Designing a minibinder against a P transposase-like protein

The target is the transposable element P transposase-like GTP-binding insertion domain-containing protein of Haemaphysalis longicornis.

Target sequence: MNAAFYIFFSDFPHLMKNVRNGFLETGYDTPKGNVHAGFIKEAWENDRSSVTLKVMPHISRLHLYPNGFEKMRVGPALRLFSEEVLKGLYFYRSQVEKVYGPARETEAFILRMSKLIAIMTSRCAKTSLRPDSANAAYLKEFLIFLNEWELVHIRD

Starting binder sequence: MSDDDERERERRRRRELRRLRQILIRLAFMAIILSALAEMNADDPDSPELIELVIEALRQYRPLTRRFRRLLRRLRREDDDDDRRRRRRDR

The predicted pose of the binder on its target:
Amino acid sequence: MNAAFYIFFSDFPHLMKNVRNGFLETGYDTPKGNVHAGFIKEAWENDRSSVTLKVMPHISRLHLYPNGFEKMRVGPALRLFSEEVLKGLYFYRSQVEKVYGPARETEAFILRMSKLIAIMTSRCAKTSLRPDSANAAYLKEFLIFLNEWELVHIRD
Amino acid sequence: MSDDDERERERRRRRELRRLRQILIRLAFMAIILSALAEMNADDPDSPELIELVIEALRQYRPLTRRFRRLLRRLRREDDDDDRRRRRRDR
Repeated sequence: MNAAFYIFFSDFPHLMKNVRNGFLETGYDTPKGNVHAGFIKEAWENDRSSVTLKVMPHISRLHLYPNGFEKMRVGPALRLFSEEVLKGLYFYRSQVEKVYGPARETEAFILRMSKLIAIMTSRCAKTSLRPDSANAAYLKEFLIFLNEWELVHIRD
Repeated sequence: MSDDDERERERRRRRELRRLRQILIRLAFMAIILSALAEMNADDPDSPELIELVIEALRQYRPLTRRFRRLLRRLRREDDDDDRRRRRRDR
């Protein structure tokens, strides 16, 4: 391993907090559409008003409307980009799409984030990330997505 | 300077700040992916697939950092120009 290569890497929790903050504040203009927290907030409001079993029982105001101190915590950021939230988006898709239009790009973004987090957190305290062909293929696909994102923003 | 000129500069600045934020988020994702690839490569240093992915990630990362620096320098110049204009108006 090239030691200079490690110099360019940032702390994963810090980066995830920054991704969460931008997602909550403005969202992102991805190649196939804008993704933003409004989709999740709308699903969450429907889930709060449900008289039956909650689909997103571990999502609260803290995740969607954090104050300054709550924004320092990485745990809520990881929970926001979770399979629980993805399931909530799928379950309430029709209601959310009435408000914001197509949800598929935000769903895809949350899925990408949840898989990236799973890769980064599957390394237990005693093990590194495994050289797994599935993980490598996922990271390759993420690089393709990022390249497409870059090409869209290069154009005026 | 007319009010229309001031409003146009403000709109341009807001557009440029949005572009900067989009680049910062892509840089964050690239840093995360490079970190993951570096750890995987450390566990399997002879893997041609991992070596190729690291090279590809670096190929994408370098131009993105260059674009970030260029945009940041442009925004700093616009701030300096605005400061000079404010000082002239206050005289």

All structures and binding outcomes here are computed predictions, not measurements.

The binder's D43, on its first helix, grazes target S128, L129 and P131. How does D43L change affinity? It is predicted to lower it. No reliable bound arrangement emerges; this peripheral position may prefer a polar side chain.

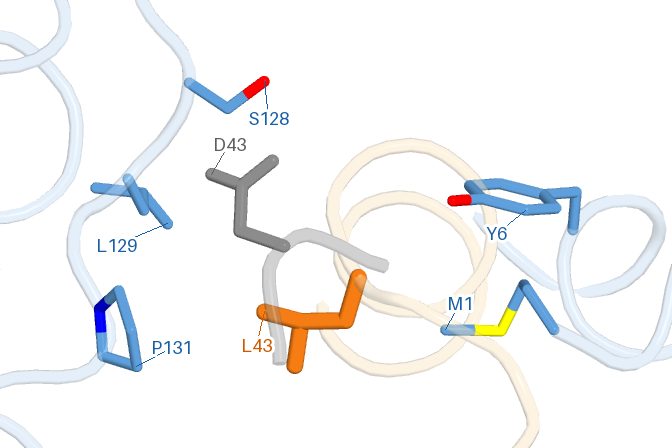
D43L overlaid on the earlier pose, with the old side chain gray, the new one orange, and target residues including S128, L129 and P131 blue. Dashes in these pictures mark polar contacts in a single prediction; some don't hold up in repeat predictions, and the text doesn't count them.

Nearby, binder N41 has no steady target contact. What happens to predicted affinity with N41Q? It holds steady, and the edit is not kept. The longer amide finds no partner either.

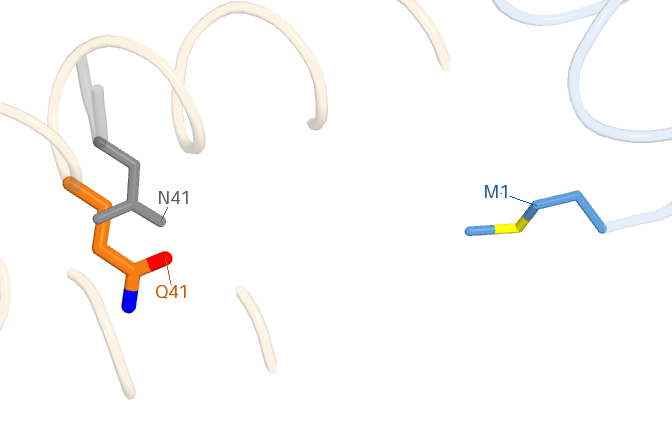
N41Q with target M1.

Binder I33 rests on target F142 and L143, binder A38 has no lasting contact, and binder L53, on the second helix, meets target A136 and K140. What is the verdict on I33L, A38I and L53N together? Strongly detrimental to predicted binding. The binder cannot be placed confidently. Polar asparagine may spoil the packing at 53, but no edit is isolated.

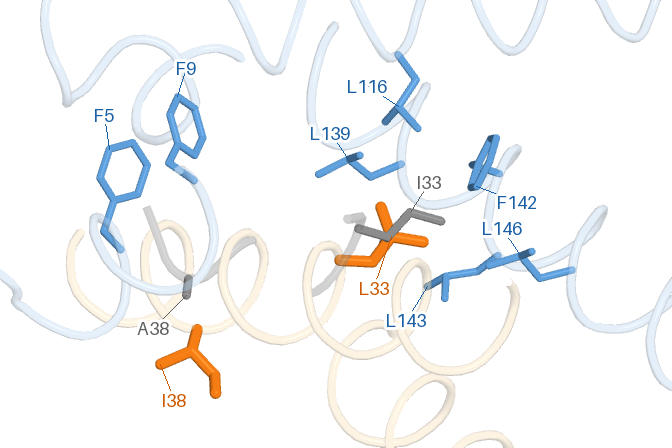
I33L and A38I with target F5, F9, F142 and L143.

Binder L34 lacks a steady partner, while binder E56 and L64 brush target L143 and E150, respectively. What is the net effect of L34I, E56V and L64H? A loss in predicted binding. The pose becomes uncertain, which such light contacts do not explain.

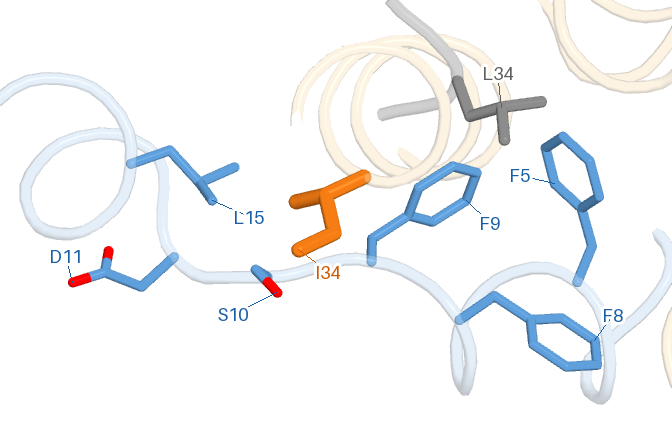
L34I overlaid on the earlier pose, with target F5, F8 and F9.

Binder A42 makes no consistent target contact. Does A42W compromise binding? Yes, according to the prediction. No dependable pose results, perhaps because the bulky indole is hard to accommodate.

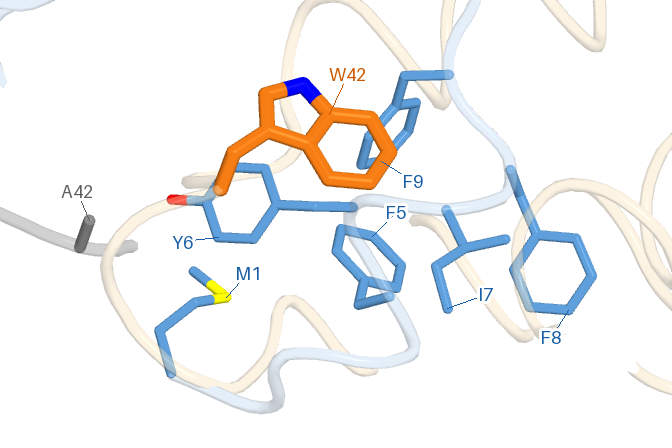
A42W overlaid on the earlier pose, with target F5, Y6 and F8.

The binder's loop residue D44 leans on target P131, and its Q60 lies against target L143 and N147, hydrogen bonding to the L143 backbone. Is D44I with Q60L a downgrade? Yes, a predicted downgrade. Placement becomes doubtful. Leucine's side chain cannot make that hydrogen bond, though either edit could be responsible.

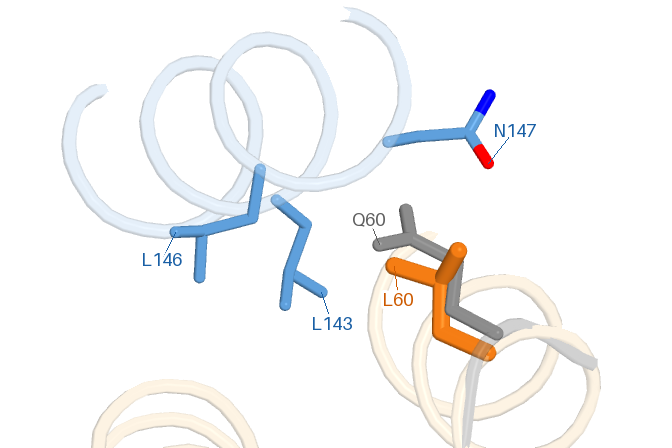
Q60L with target L143, L146 and N147.

Binder I25 sits against target Y28. How does I25L change affinity? The prediction leaves it about unchanged, so the starting sequence remains the working design. Leucine keeps Y28 and reaches target V19, suggesting that either hydrophobic shape serves.

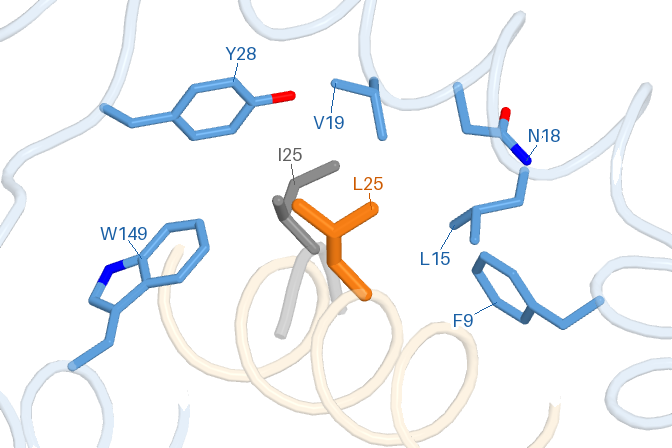
I25L with target V19 and Y28.

With binder I25 against target Y28, binder I33 against target F142 and L143, and binder L58 unengaged, what do I25A, I33V and L58Q do to predicted affinity? It rises, and this becomes the working design. The pose shifts: A25 and V33 keep those partners, V33 adds target L139, and binder R21 and Q22 gain target G22 and G27, respectively. Smaller side chains may let the helix settle better, though the credit cannot be divided.

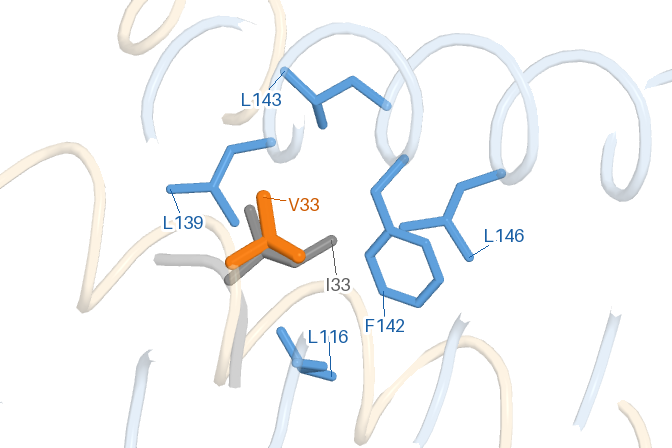
I33V with target L139, F142 and L143.

Binder Q22 touches target Y28 and hydrogen bonds to the backbone of target G27 and D29. What is the verdict on Q22S? Beneficial for predicted binding, and the edit is kept. Serine hydrogen bonds to target H153 instead, and binder L17 gains target T26. The short hydroxyl side chain apparently fits this spot better.

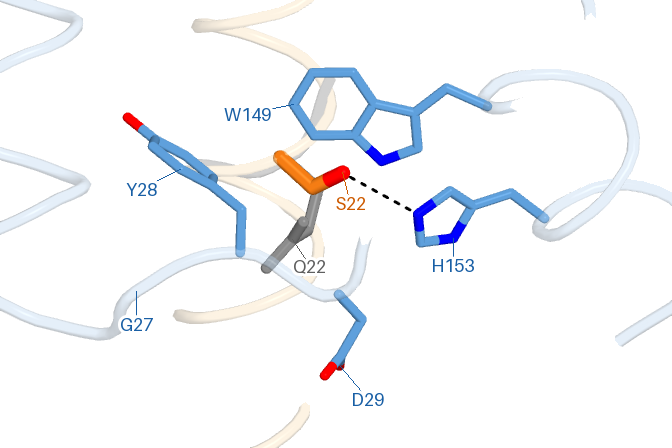
Q22S with target G27, Y28, D29 and H153.

Binder E39 skims target R123, while binder R67 lies along target E150 and H153, forming a salt bridge with E150. What is the net effect of E39V with R67V? A large loss in predicted binding. No convincing complex forms. Losing the salt bridge is a plausible cause, although E39V may contribute.

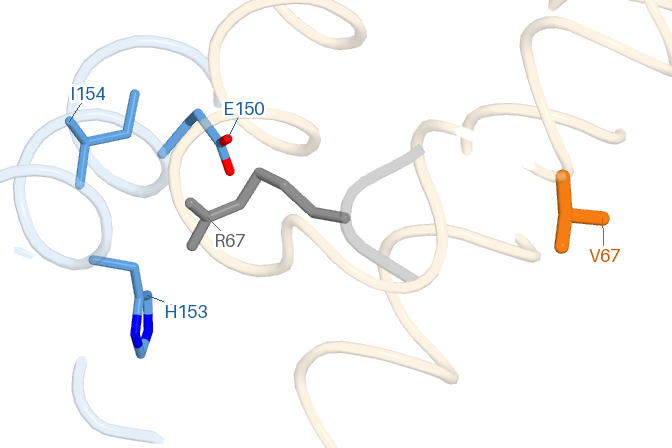
R67V overlaid on the earlier pose, with target E150, H153 and I154.

Binder A31 only just reaches target F8 and L15, and binder S35 grazes that same F8. Do A31Q and S35M compromise binding? No, they are predicted to strengthen it, and both join the working design. Q31 settles against target F9 and L15, and M35 against target F12 and M120. The longer side chains probably cover hydrophobic surface that the short ones left open.

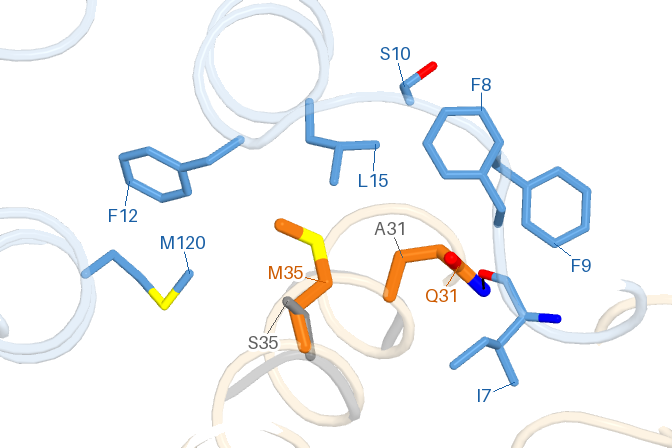
S35M and A31Q with target F9, F12, L15 and M120.

Binder R26 and R67 both form salt bridges with target E150, which binder L64 brushes. R26 also rests on target W149 and H153, and R67 hydrogen bonds to the backbone of target H153 and I154. Is combining R26I, L64S and R67N a downgrade? Yes, a large predicted one. The pose is unresolved, plausibly because E150 loses both positive partners.

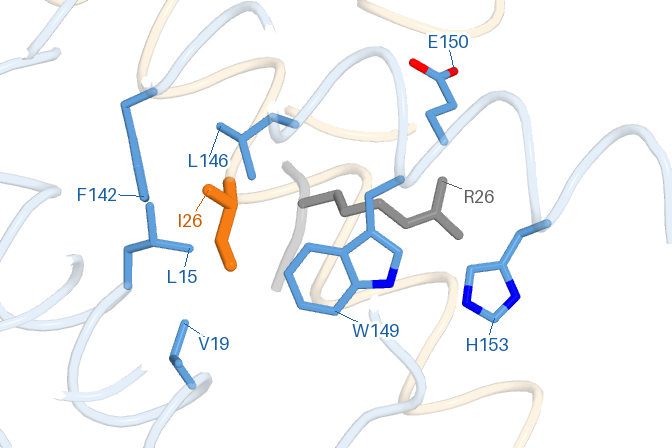
R26I with target W149, E150 and H153.

Binder F29 nestles among target V19, F109, M113, L116, F142, L146 and W149, while binder A36 touches target L139. How do F29L and A36I change affinity? They are predicted to raise it, and both carry forward. L29 keeps the pocket apart from F109 and L116. I36 adds target I119 and M120, as binder I32 and M35 give up M120. Fuller packing at 36 may outweigh those losses, but the edits are not separated.

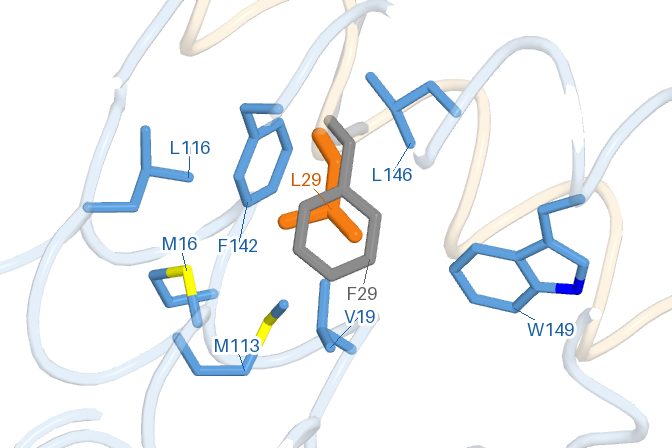
F29L with target V19, M113, F142, L146 and W149.

Binder S22 hydrogen bonds to target H153, and binder I32 fits among target F12, L15, M16 and L116. What happens to predicted affinity with S22R and I32E? It falls sharply. No trustworthy pose remains. Burying a carboxylate among hydrophobic residues is probably costly, and arginine may crowd position 22.

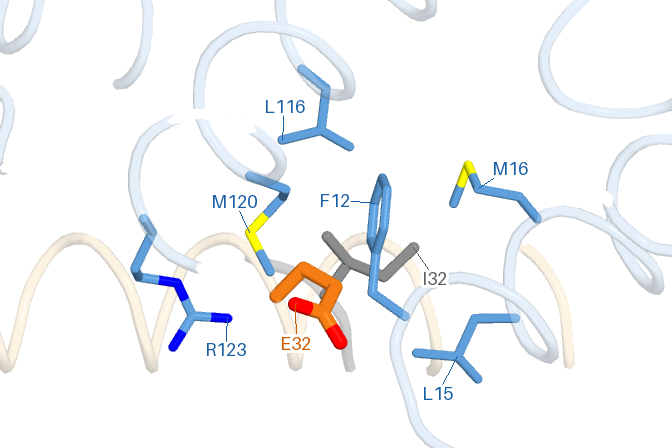
I32E with target F12, L15, M16 and L116.

Binder R21 lies over target G22 and T26 and forms a salt bridge with target E25; binder L53 meets target A136, K140 and L143. What is the verdict on R21E with L53R? Strongly detrimental to predicted binding. In a shifted pose, E21 adds target Y28 but lacks the salt bridge, R53 has no steady partner, and binder S22 loses target H153. Both charge reversal and lost hydrophobic packing could matter.

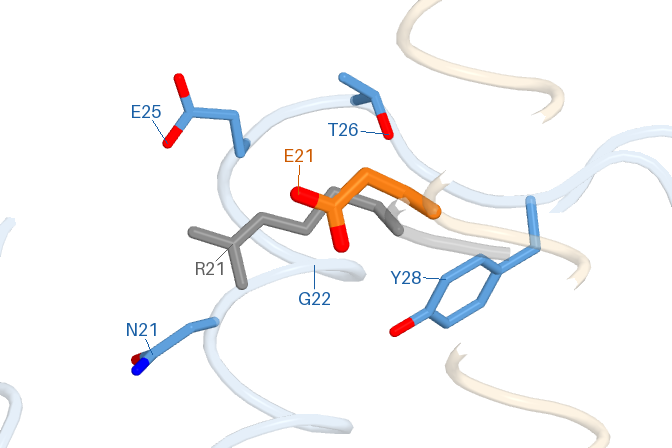
R21E with target G22, E25, T26 and Y28.

Binder A38 now touches target F5, while binder D80 has no stable contact. What is the net effect of A38G with D80R? Essentially none on predicted binding, and neither is kept. Neither new residue engages the target, so the F5 contact seems dispensable.

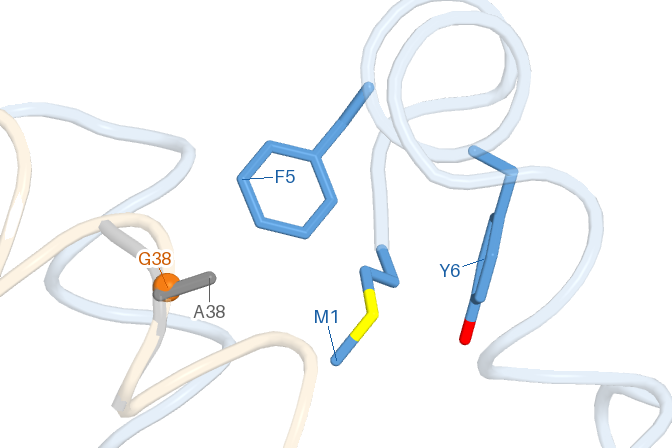
A38G with target M1, F5 and Y6.

Binder R84, far along the second helix, has no regular target partner. Does R84E compromise binding? Yes, predicted binding weakens. E84 is also unengaged, yet the pose shifts: among other changes, binder L29 loses target W149 and binder I23 gains target H153. Local contacts do not explain this result.

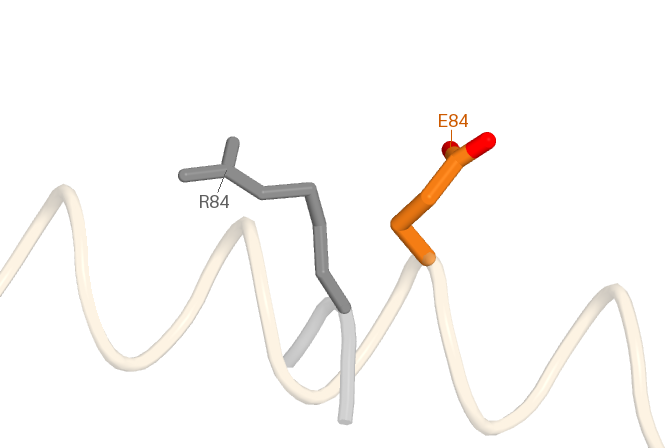
R84E with the old binder overlaid on the new pose and no target residue close enough to draw.

Binder M35 now rests on target F9, and binder Q58 makes no steady contact. Is M35Q with Q58E a downgrade? No, it is predicted to be a lateral move, and the working design stands. Q35 keeps F9, adds target M120 and hydrogen bonds to the backbone of target S10, while E58 stays free. The cost of shedding water from the amide may offset these gains.

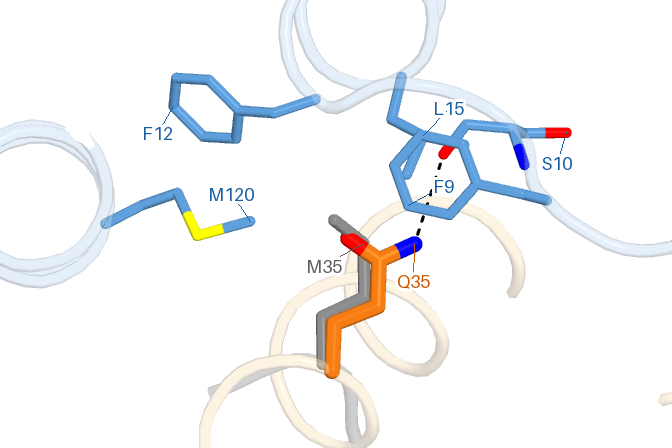
M35Q with target F9, S10 and M120.

The best design carries Q22S, I25A, F29L, A31Q, I33V, S35M, A36I and L58Q. Its interface is confidently modelled, and its predicted binding is far better than the start's.

Final sequence: MSDDDERERERRRRRELRRLRSILARLALMQIVLMILAEMNADDPDSPELIELVIEAQRQYRPLTRRFRRLLRRLRREDDDDDRRRRRRDR

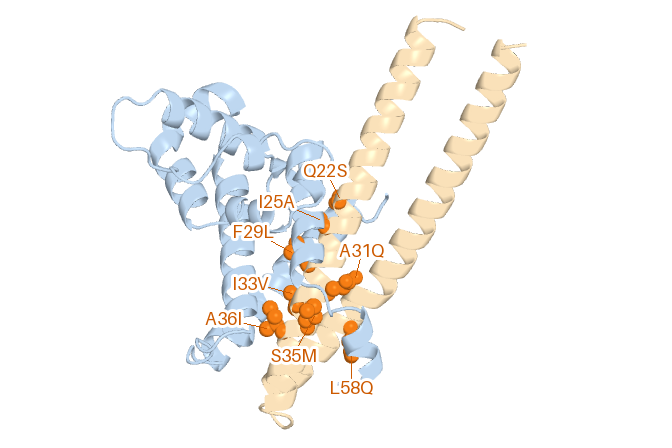
The final complex, with the target pale blue, the binder pale orange and side chains that differ from the start as orange spheres.

The predictions favor a hydrophobic face on the binder's first helix: L29 in the pocket around target V19, F142 and W149, I32 against target F12 and L15, V33 against target L143, and I36 against target I119, M120 and L139. Bigger is not always better, since alanine suffices at binder position 25 and a small hydrogen-bonding serine suits 22. Longer side chains at binder positions 31 and 35 reach target F9, and they can be polar.

Around this core, the predictions favor keeping binder R21 by target E25, binder R26 and R67 by target E150, a hydrophobic binder L53, and binder Q60 bonded to the target backbone. They argue against putting a charge at 32, making 53 polar or removing those arginines, although each warning comes from combined edits. Single edits also caution against tryptophan at binder position 42, leucine at 43 and glutamate at 84.